# Fitting a nanobody to a rhodanese domain-containing protein from Cytophagia

The nanobody covers a patch of this Cytophagia rhodanese domain-containing protein that consists largely of loops, with helix and strand residues alongside. It offers exposed backbone, acidic side chains and several hydrophobic spots.

Target sequence: MQKNTFTDISLSEMQQLRSNTDTVVVDVRESWEFEEFNEGGINIPLADIRQKRDLLDPFQTIIVICTNGVRSKVAAMDYCRVPEWADKKILHVKGGIIESV

Starting nanobody: QVQLQESGGGLVQAGGSLRLSCAASGRTSSLAAIGWFRQAPGKEREFVTAILLKIDLTNYADSVKGRFTISRDNAKNTAYLQMNSLKPEDTAVYYCAGSETNTGFREPYFDYWGQGTQVTVSS

Here is the predicted structure of the unmutated complex.
């Protein structure tokens, strides 16, 4: 069974939802961007998301973020296509760190 | 709620080693991450390292990479900071911190803090 879509959320909703051991925030920006500033979570640059996919297996909810939502939308779409993850909730921060309201 | 208590601080000569412990008690099943921060006199508290408990993913500040190691003992609800090759600039109060979120570097995502333990590295 293939997951068809992810759900868009705000940055504010991300902060409310993440207080949960089964939820992880994945920032898909480059490491230098994450080190300069971030909204927490773990950093998996977009180019590495398939290579590092197994890190996310234990989480039931994956929230993906980047600067403005462009890179993270790509990651969210890729995560929705993982057959083993059909039961996971994939959430995307629309507008990212800078443009989300 | 969660209570955190550090131990293991002290005076050590440069090049030496110390191991800090952080004992967690209370509602420890709600913890997603444990970290260590430090604050030197006259400076802001800074991130040292953290571990995400579900996946054992660790992150280190550049200034301590290769010298410090975070670990934990699930059975004892205890996290450890092994500090090797200590330098005078490592002198600080070291704080254990806990979070209910899977978080890395930013202080606002750590909700629980210990009282701190002094580490002094003499030259």
């Amino acid at each position: 069974m293939q997951k068809n879509t992810f759900t868009d959320i705000s940055l504010s909703e991300m902060q409310q939802l993440r207080s949960n051991t089964d939820t992880v925030v994945v920032d898909v920006r480059e490491s230098w961007e994450f080190e300069e500033f971030n909204e927490g979570g773990i950093n998996i640059p977009l180019a590495d998301i398939r290579q590092k996919r197994d890190l996310l297996d234990p989480f039931q909810t994956i929230i993906v973020i980047c600067t403005n939502g462009v890179r993270s939308k790509v990651a969210a779409m890729d995560y929705c296509r993982v057959p083993e993850w059909a039961d996971k909730k994939i959430l995307h921060v629309k507008g990212g760190i800078i443009e989300s309201v | 709620q969660v209570q955190l208590q550090e131990s293991g601080g002290g005076l050590v000569q440069a090049g030496g080693s110390l191991r800090l412990s952080c004992a967690a008690s209370g509602r420890t099943s709600s913890l997603a991450a444990i970290g260590w921060f430090r604050q030197a006199p006259g400076k802001e508290r800074e991130f040292v390292t953290a571990i995400l408990l579900k996946i054992d993913l660790t992150n280190y500040a550049d200034s301590v990479k290769g010298r410090f190691t975070i670990s934990r003992d699930n059975a004892k609800n205890t996290a450890y900071l092994q500090m090797n090759s200590l330098k005078p600039e490592d002198t600080a109060v070291y704080y254990c911190a806990g979070s209910e979120t899977n978080t890395g570097f930013r202080e606002p995502y750590f909700d629980y803090w210990g009282q701190g333990t002094q580490v002094t590295v003499s030259s």

Numbering runs sequentially along each chain and follows no antibody scheme. At the start, the binder's CDR1 touches target Thr21, and CDR2 meets target Asp22, Ile42, Pro58 and Phe59. CDR3 reaches from the target's Arg18 to Val24 stretch across to Phe34 and the loop beginning at Asn38.

All structures and all effects on binding described here come from computation, with nothing measured. Each mutant is compared with the baseline, meaning the best design so far.

## 1. L57I

L57I in CDR2 makes predicted binding much weaker. Binder Leu57 rests against target Ile42, whereas the mutant cannot be placed reliably on the target. Isoleucine is just as hydrophobic but branches closer to the backbone, so shape is the likely problem. Leu57 stays.

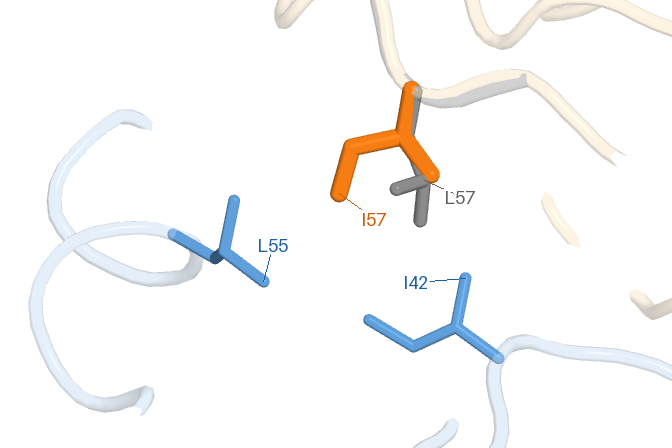
L57I laid onto the earlier design's pose near target Ile42 and Leu55, with the old side chain gray, the new one orange and target residues blue. Throughout, dashed lines are the polar contacts of just the one model drawn; the text goes by what most predictions agree on, which may be fewer bonds.

## 2. F105T

Predicted affinity increases with F105T in CDR3. The original phenylalanine lies against target Phe34, while threonine only grazes Phe34, Asn38 and Gly40. Lighter contact does not itself explain a gain, though a smaller residue may let the loop settle more comfortably. Thr105 joins the baseline.

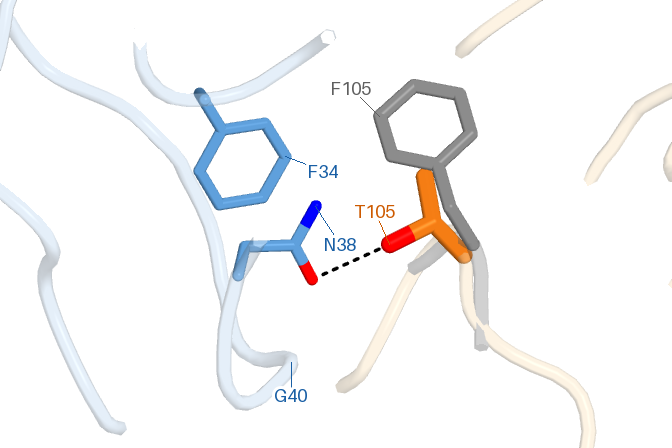
F105T beside target Phe34, Asn38 and Gly40.

## 3. G104I

G104I, next door in CDR3, is predicted to boost binding greatly. Glycine hardly reaches target Gly41, but isoleucine forms a backbone-to-backbone hydrogen bond with it and leans on target Ile42. Binder Thr105 also settles against target Gly40. The new side chain probably helps by covering hydrophobic surface and stiffening the loop, and it is carried forward.

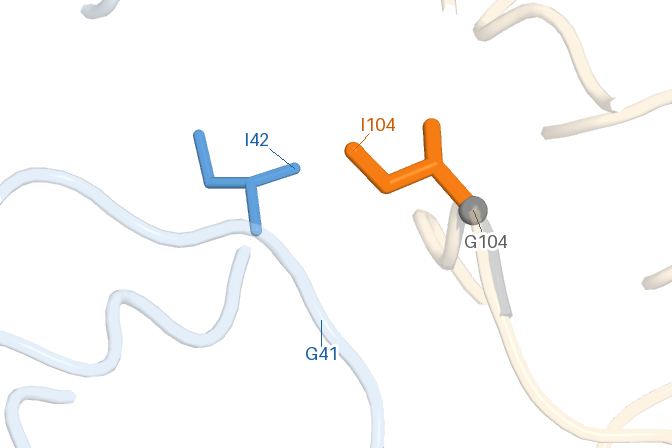
G104I with target Gly41 and Ile42.

## 4. A32Y

Computed binding goes down sharply with A32Y in CDR1. Alanine sits against target Thr21. Tyrosine keeps that contact, reaches target Asn20 and hydrogen-bonds to the Thr21 backbone, but binder Glu100 loses its backbone bond with Asn20. The ring may be wedging the target loop away from CDR3, so added contacts can mislead. Ala32 remains.

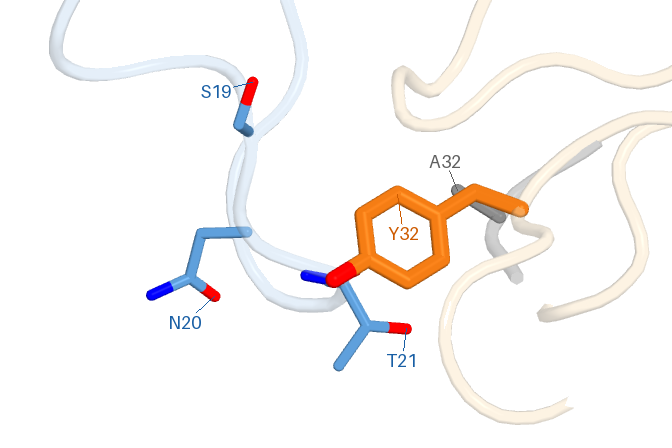
A32Y next to target Ser19, Asn20 and Thr21.

## 5. T105Y

With T105Y, predicted binding is weaker. Binder Thr105 contacts target Phe34 and Gly40, and tyrosine trades Gly40 for Asn38. Both aromatic residues tried here fare worse than threonine, suggesting that a compact side chain suits the site despite the nearby ring of Phe34. The baseline keeps Thr105.

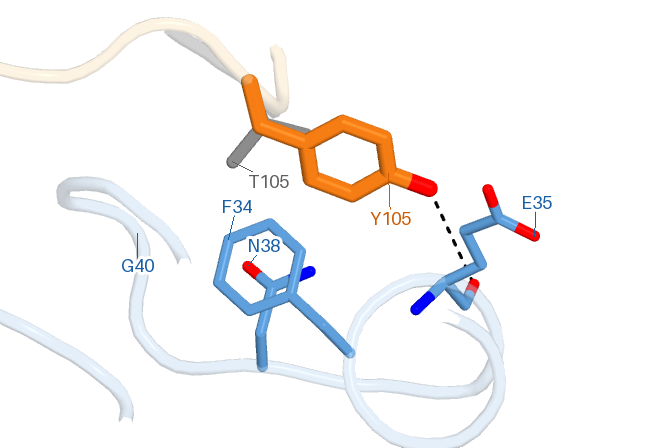
T105Y among target Phe34, Glu35, Asn38 and Gly40.

## 6. S29E

S29E in CDR1 leaves predicted affinity essentially unchanged. Serine and glutamate both merely brush target Thr21, so the added charge apparently finds nothing to attract or repel. The substitution is not adopted.

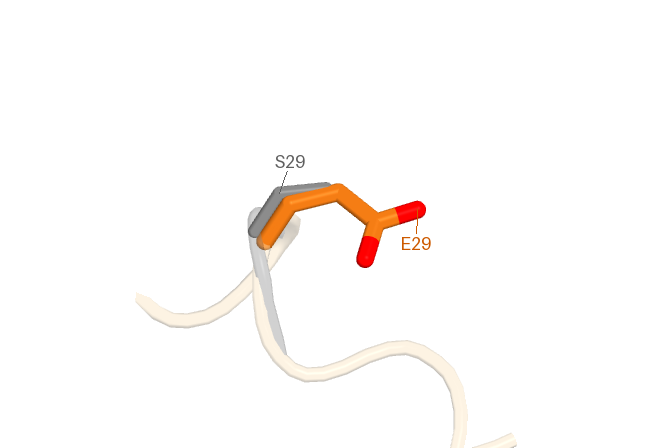
S29E, with no target residue close enough to be drawn.

## 7. L52F

L52F in CDR2 is predicted to diminish binding severely. Binder Leu52 nestles against target Ile42, and with phenylalanine no dependable bound arrangement emerges. A rigid ring is probably too bulky for a spot that binder Leu57 and Ile104 also crowd around. Leu52 is retained.

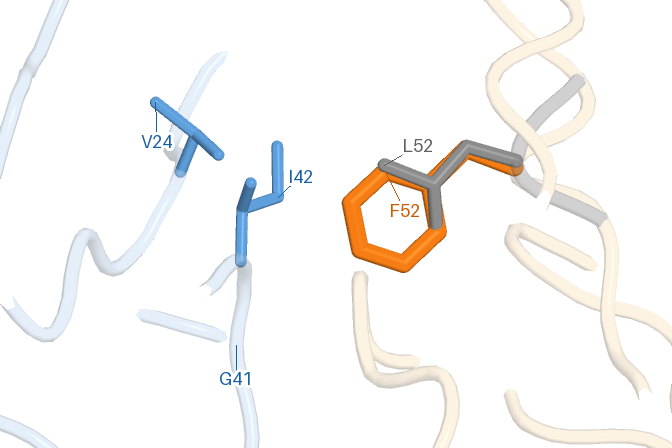
L52F near target Val24, Gly41 and Ile42.

## 8. A32I

Predicted affinity decreases steeply with A32I. Alanine's contact with target Thr21 gives way to a complex too uncertain to interpret. Since both an aromatic and a branched aliphatic replacement do badly, the space here seems to fit little more than a methyl group. Alanine stays.

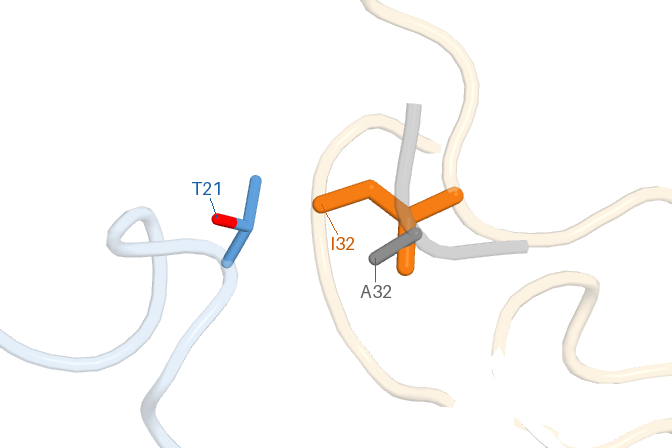
A32I facing target Thr21.

## 9. I55S

I55S in CDR2 gives far weaker predicted binding. Binder Ile55 spans the target's Leu55, Pro58 and Phe59, while serine reaches only Phe59. The backbone bond between binder Glu100 and target Asn20 disappears too. A short polar side chain presumably leaves this hydrophobic patch poorly covered, and the mutant is set aside.

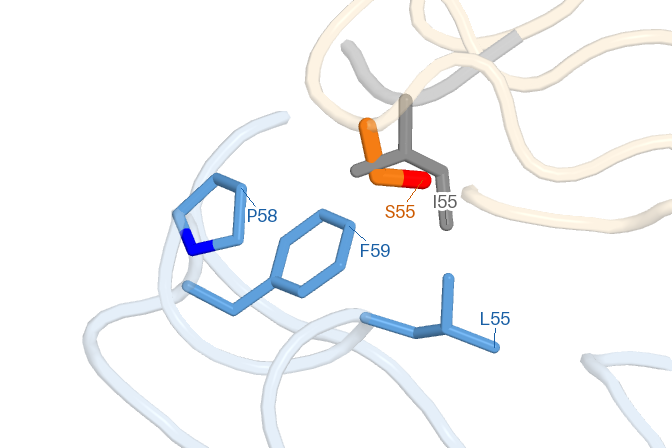
I55S against the target's Leu55, Pro58 and Phe59.

## 10. N102G

Computed binding drops heavily with N102G in CDR3. Binder Asn102 hydrogen-bonds to the backbone of target Thr21 and Thr23 while lying against Val24 and Phe59. Glycine has no side chain to do either job, and the mutant has no trustworthy docked position. The asparagine looks like an anchor and is kept.

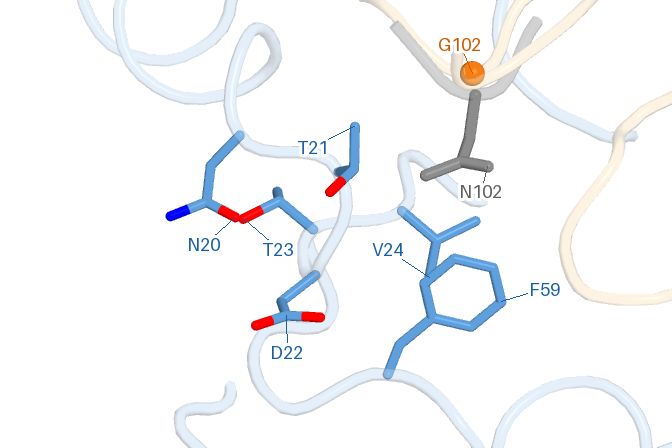
N102G with the target's Asn20 to Val24 stretch and Phe59.

## 11. Y109H

Predicted binding is about the same after Y109H in CDR3. Tyrosine touches target Arg18, Glu39 and Gly40, and hydrogen-bonds to both the side chain and backbone of Glu39. Histidine retains only the backbone bond and the packing with Glu39, while binder Arg106 gains a bond to the target Asn38 backbone. That gain may offset the losses, or the lost contacts may matter little. Tyr109 remains.

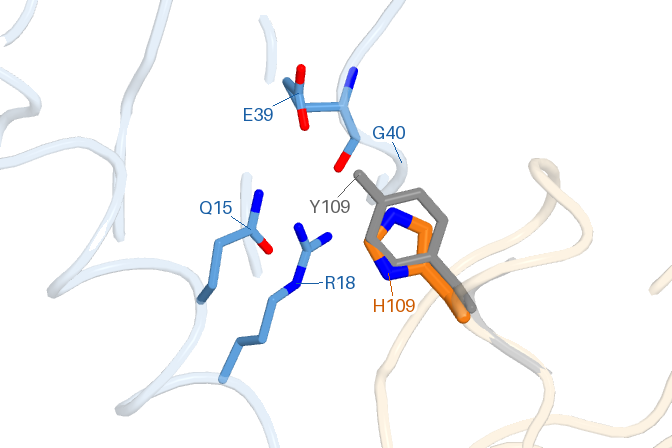
Y109H alongside target Gln15, Arg18, Glu39 and Gly40.

## 12. L57K

L57K causes a large decrease in predicted affinity. In this baseline, binder Leu57 contacts target Ile42 and Leu55, but the lysine mutant yields no credible complex. A charge is likely unwelcome between these hydrophobic residues, and the isoleucine result suggests that leucine's shape matters as well. Leu57 is kept.

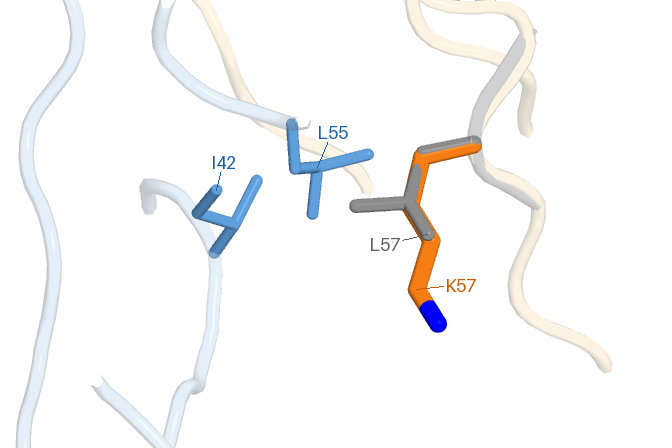
L57K laid onto the earlier design's pose beside target Ile42 and Leu55.

## 13. I55L

Computed binding goes down with I55L. Leucine at binder position 55 meets the same target residues as isoleucine (Leu55, Pro58 and Phe59), so the contacts do not explain the loss. It costs less than serine does, consistent with hydrophobic bulk mattering most and exact shape refining the fit. Ile55 stays.

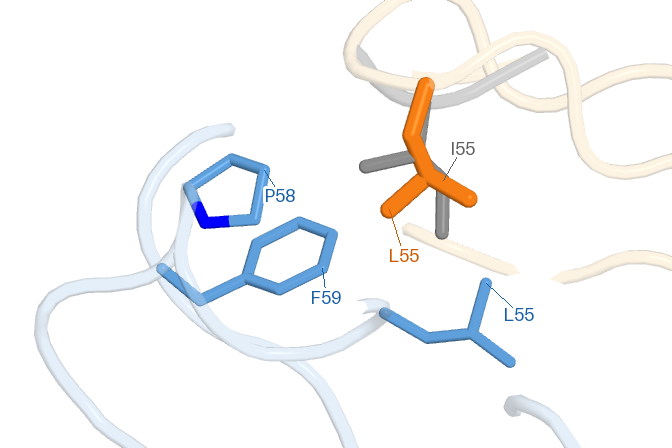
I55L at the target's Leu55, Pro58 and Phe59.

## 14. T103G

T103G in CDR3 is predicted to diminish binding. Binder Thr103 hydrogen-bonds to the backbone of target Gly41, which glycine scarcely touches. Losing that bond, perhaps along with some loop rigidity, plausibly accounts for the decline. Threonine is retained.

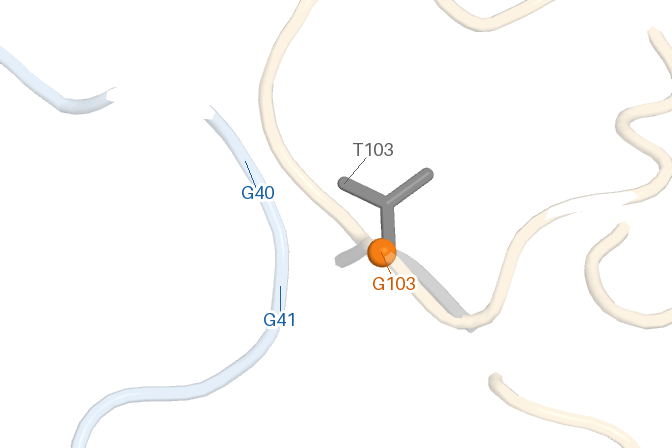
T103G next to target Gly40 and Gly41.

## 15. P108R

Predicted binding is stronger with P108R in CDR3. Proline has no consistent contact with the target, whereas arginine forms a salt bridge with target Glu39. Binder Thr101 also gains a hydrogen bond to target Ser19, and binder Arg106 one to the target Asn38 backbone, although binder Thr105 slips off target Gly40. Charge pairing is the likeliest reason for the gain, and removing proline may also let the loop adjust. Arg108 enters the baseline.

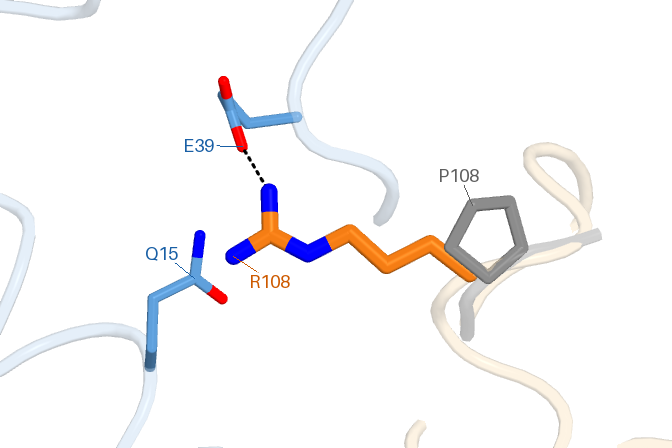
P108R with target Gln15 and Glu39.

## 16. L52S

Predicted affinity decreases with L52S. Leucine's contact with target Ile42 vanishes, and serine finds no lasting partner. CDR3 contacts shift too: Thr101 touches target Ser19 without hydrogen bonding, Thr105 regains target Gly40, and Tyr109 loses its packing with target Gln15 and its bond to Arg18. With serine apparently too small and phenylalanine too large, a medium hydrophobic side chain seems to fit best. Leu52 stays.

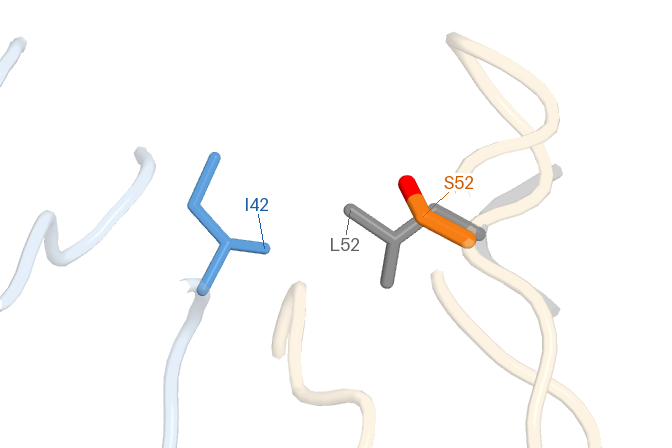
L52S facing target Ile42.

## 17. I104G

I104G, which restores the original glycine, sends computed binding far down. The backbone bond with target Gly41 survives, but the contact with target Ile42 does not. Binder Leu52 also leaves Ile42, binder Thr103 loses its bond to Gly41, and binder Thr101's bond to target Ser19 becomes a simple contact. This suggests that isoleucine's value lies in its side chain, which covers Ile42 and helps hold its neighbours in place. Ile104 is kept.

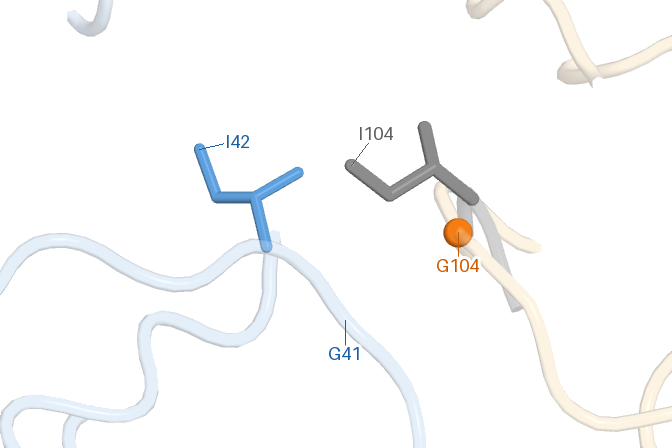
I104G beside target Gly41 and Ile42.

## The resulting design

The best design overall carries F105T, G104I and P108R, all in CDR3. Its predicted binding is much stronger than that of the starting nanobody, and its interface is modelled with confidence.

Final nanobody: QVQLQESGGGLVQAGGSLRLSCAASGRTSSLAAIGWFRQAPGKEREFVTAILLKIDLTNYADSVKGRFTISRDNAKNTAYLQMNSLKPEDTAVYYCAGSETNTITRERYFDYWGQGTQVTVSS

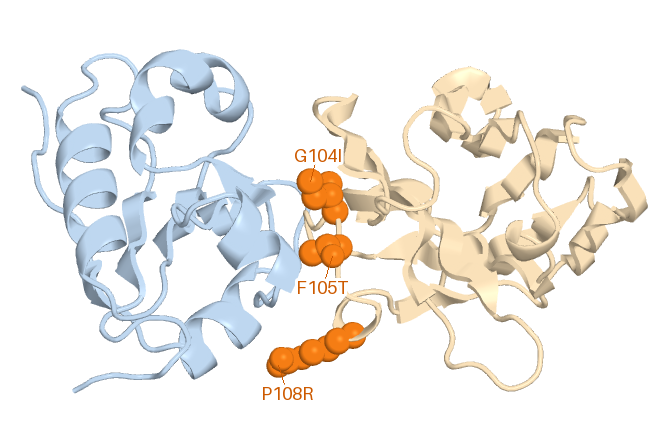
The whole final complex, with the target pale blue, the binder pale orange and the side chains that differ from the start as orange spheres.

## What this target wants from a binder

The predictions favor closely fitted aliphatic side chains over the target's hydrophobic spots. Binder Leu52, Leu57 and Ile104 gather around target Ile42, while binder Ile55 covers target Leu55, Pro58 and Phe59. Even swapping leucine and isoleucine at binder position 55 or 57 lowers predicted affinity.

Along the target's exposed backbone, they favor short polar side chains: binder Asn102 for the Asn20 to Thr23 loop and binder Thr103 for Gly41. Target Glu39 appears to welcome a positive partner, supplied by binder Arg108. Binder Lys54 pairs with target Asp22, and framework Asp62 lies near the like-charged target Glu35, but neither position is tested here.

Small residues are preferred at binder positions 32 (alanine) and 105 (threonine), while 29 and 109 tolerate the single substitution tried at each. The predictions argue against bulk at binder position 32, aromatic rings at 52 and 105, serine at 52 and 55, lysine at 57, and glycine anywhere from 102 to 104.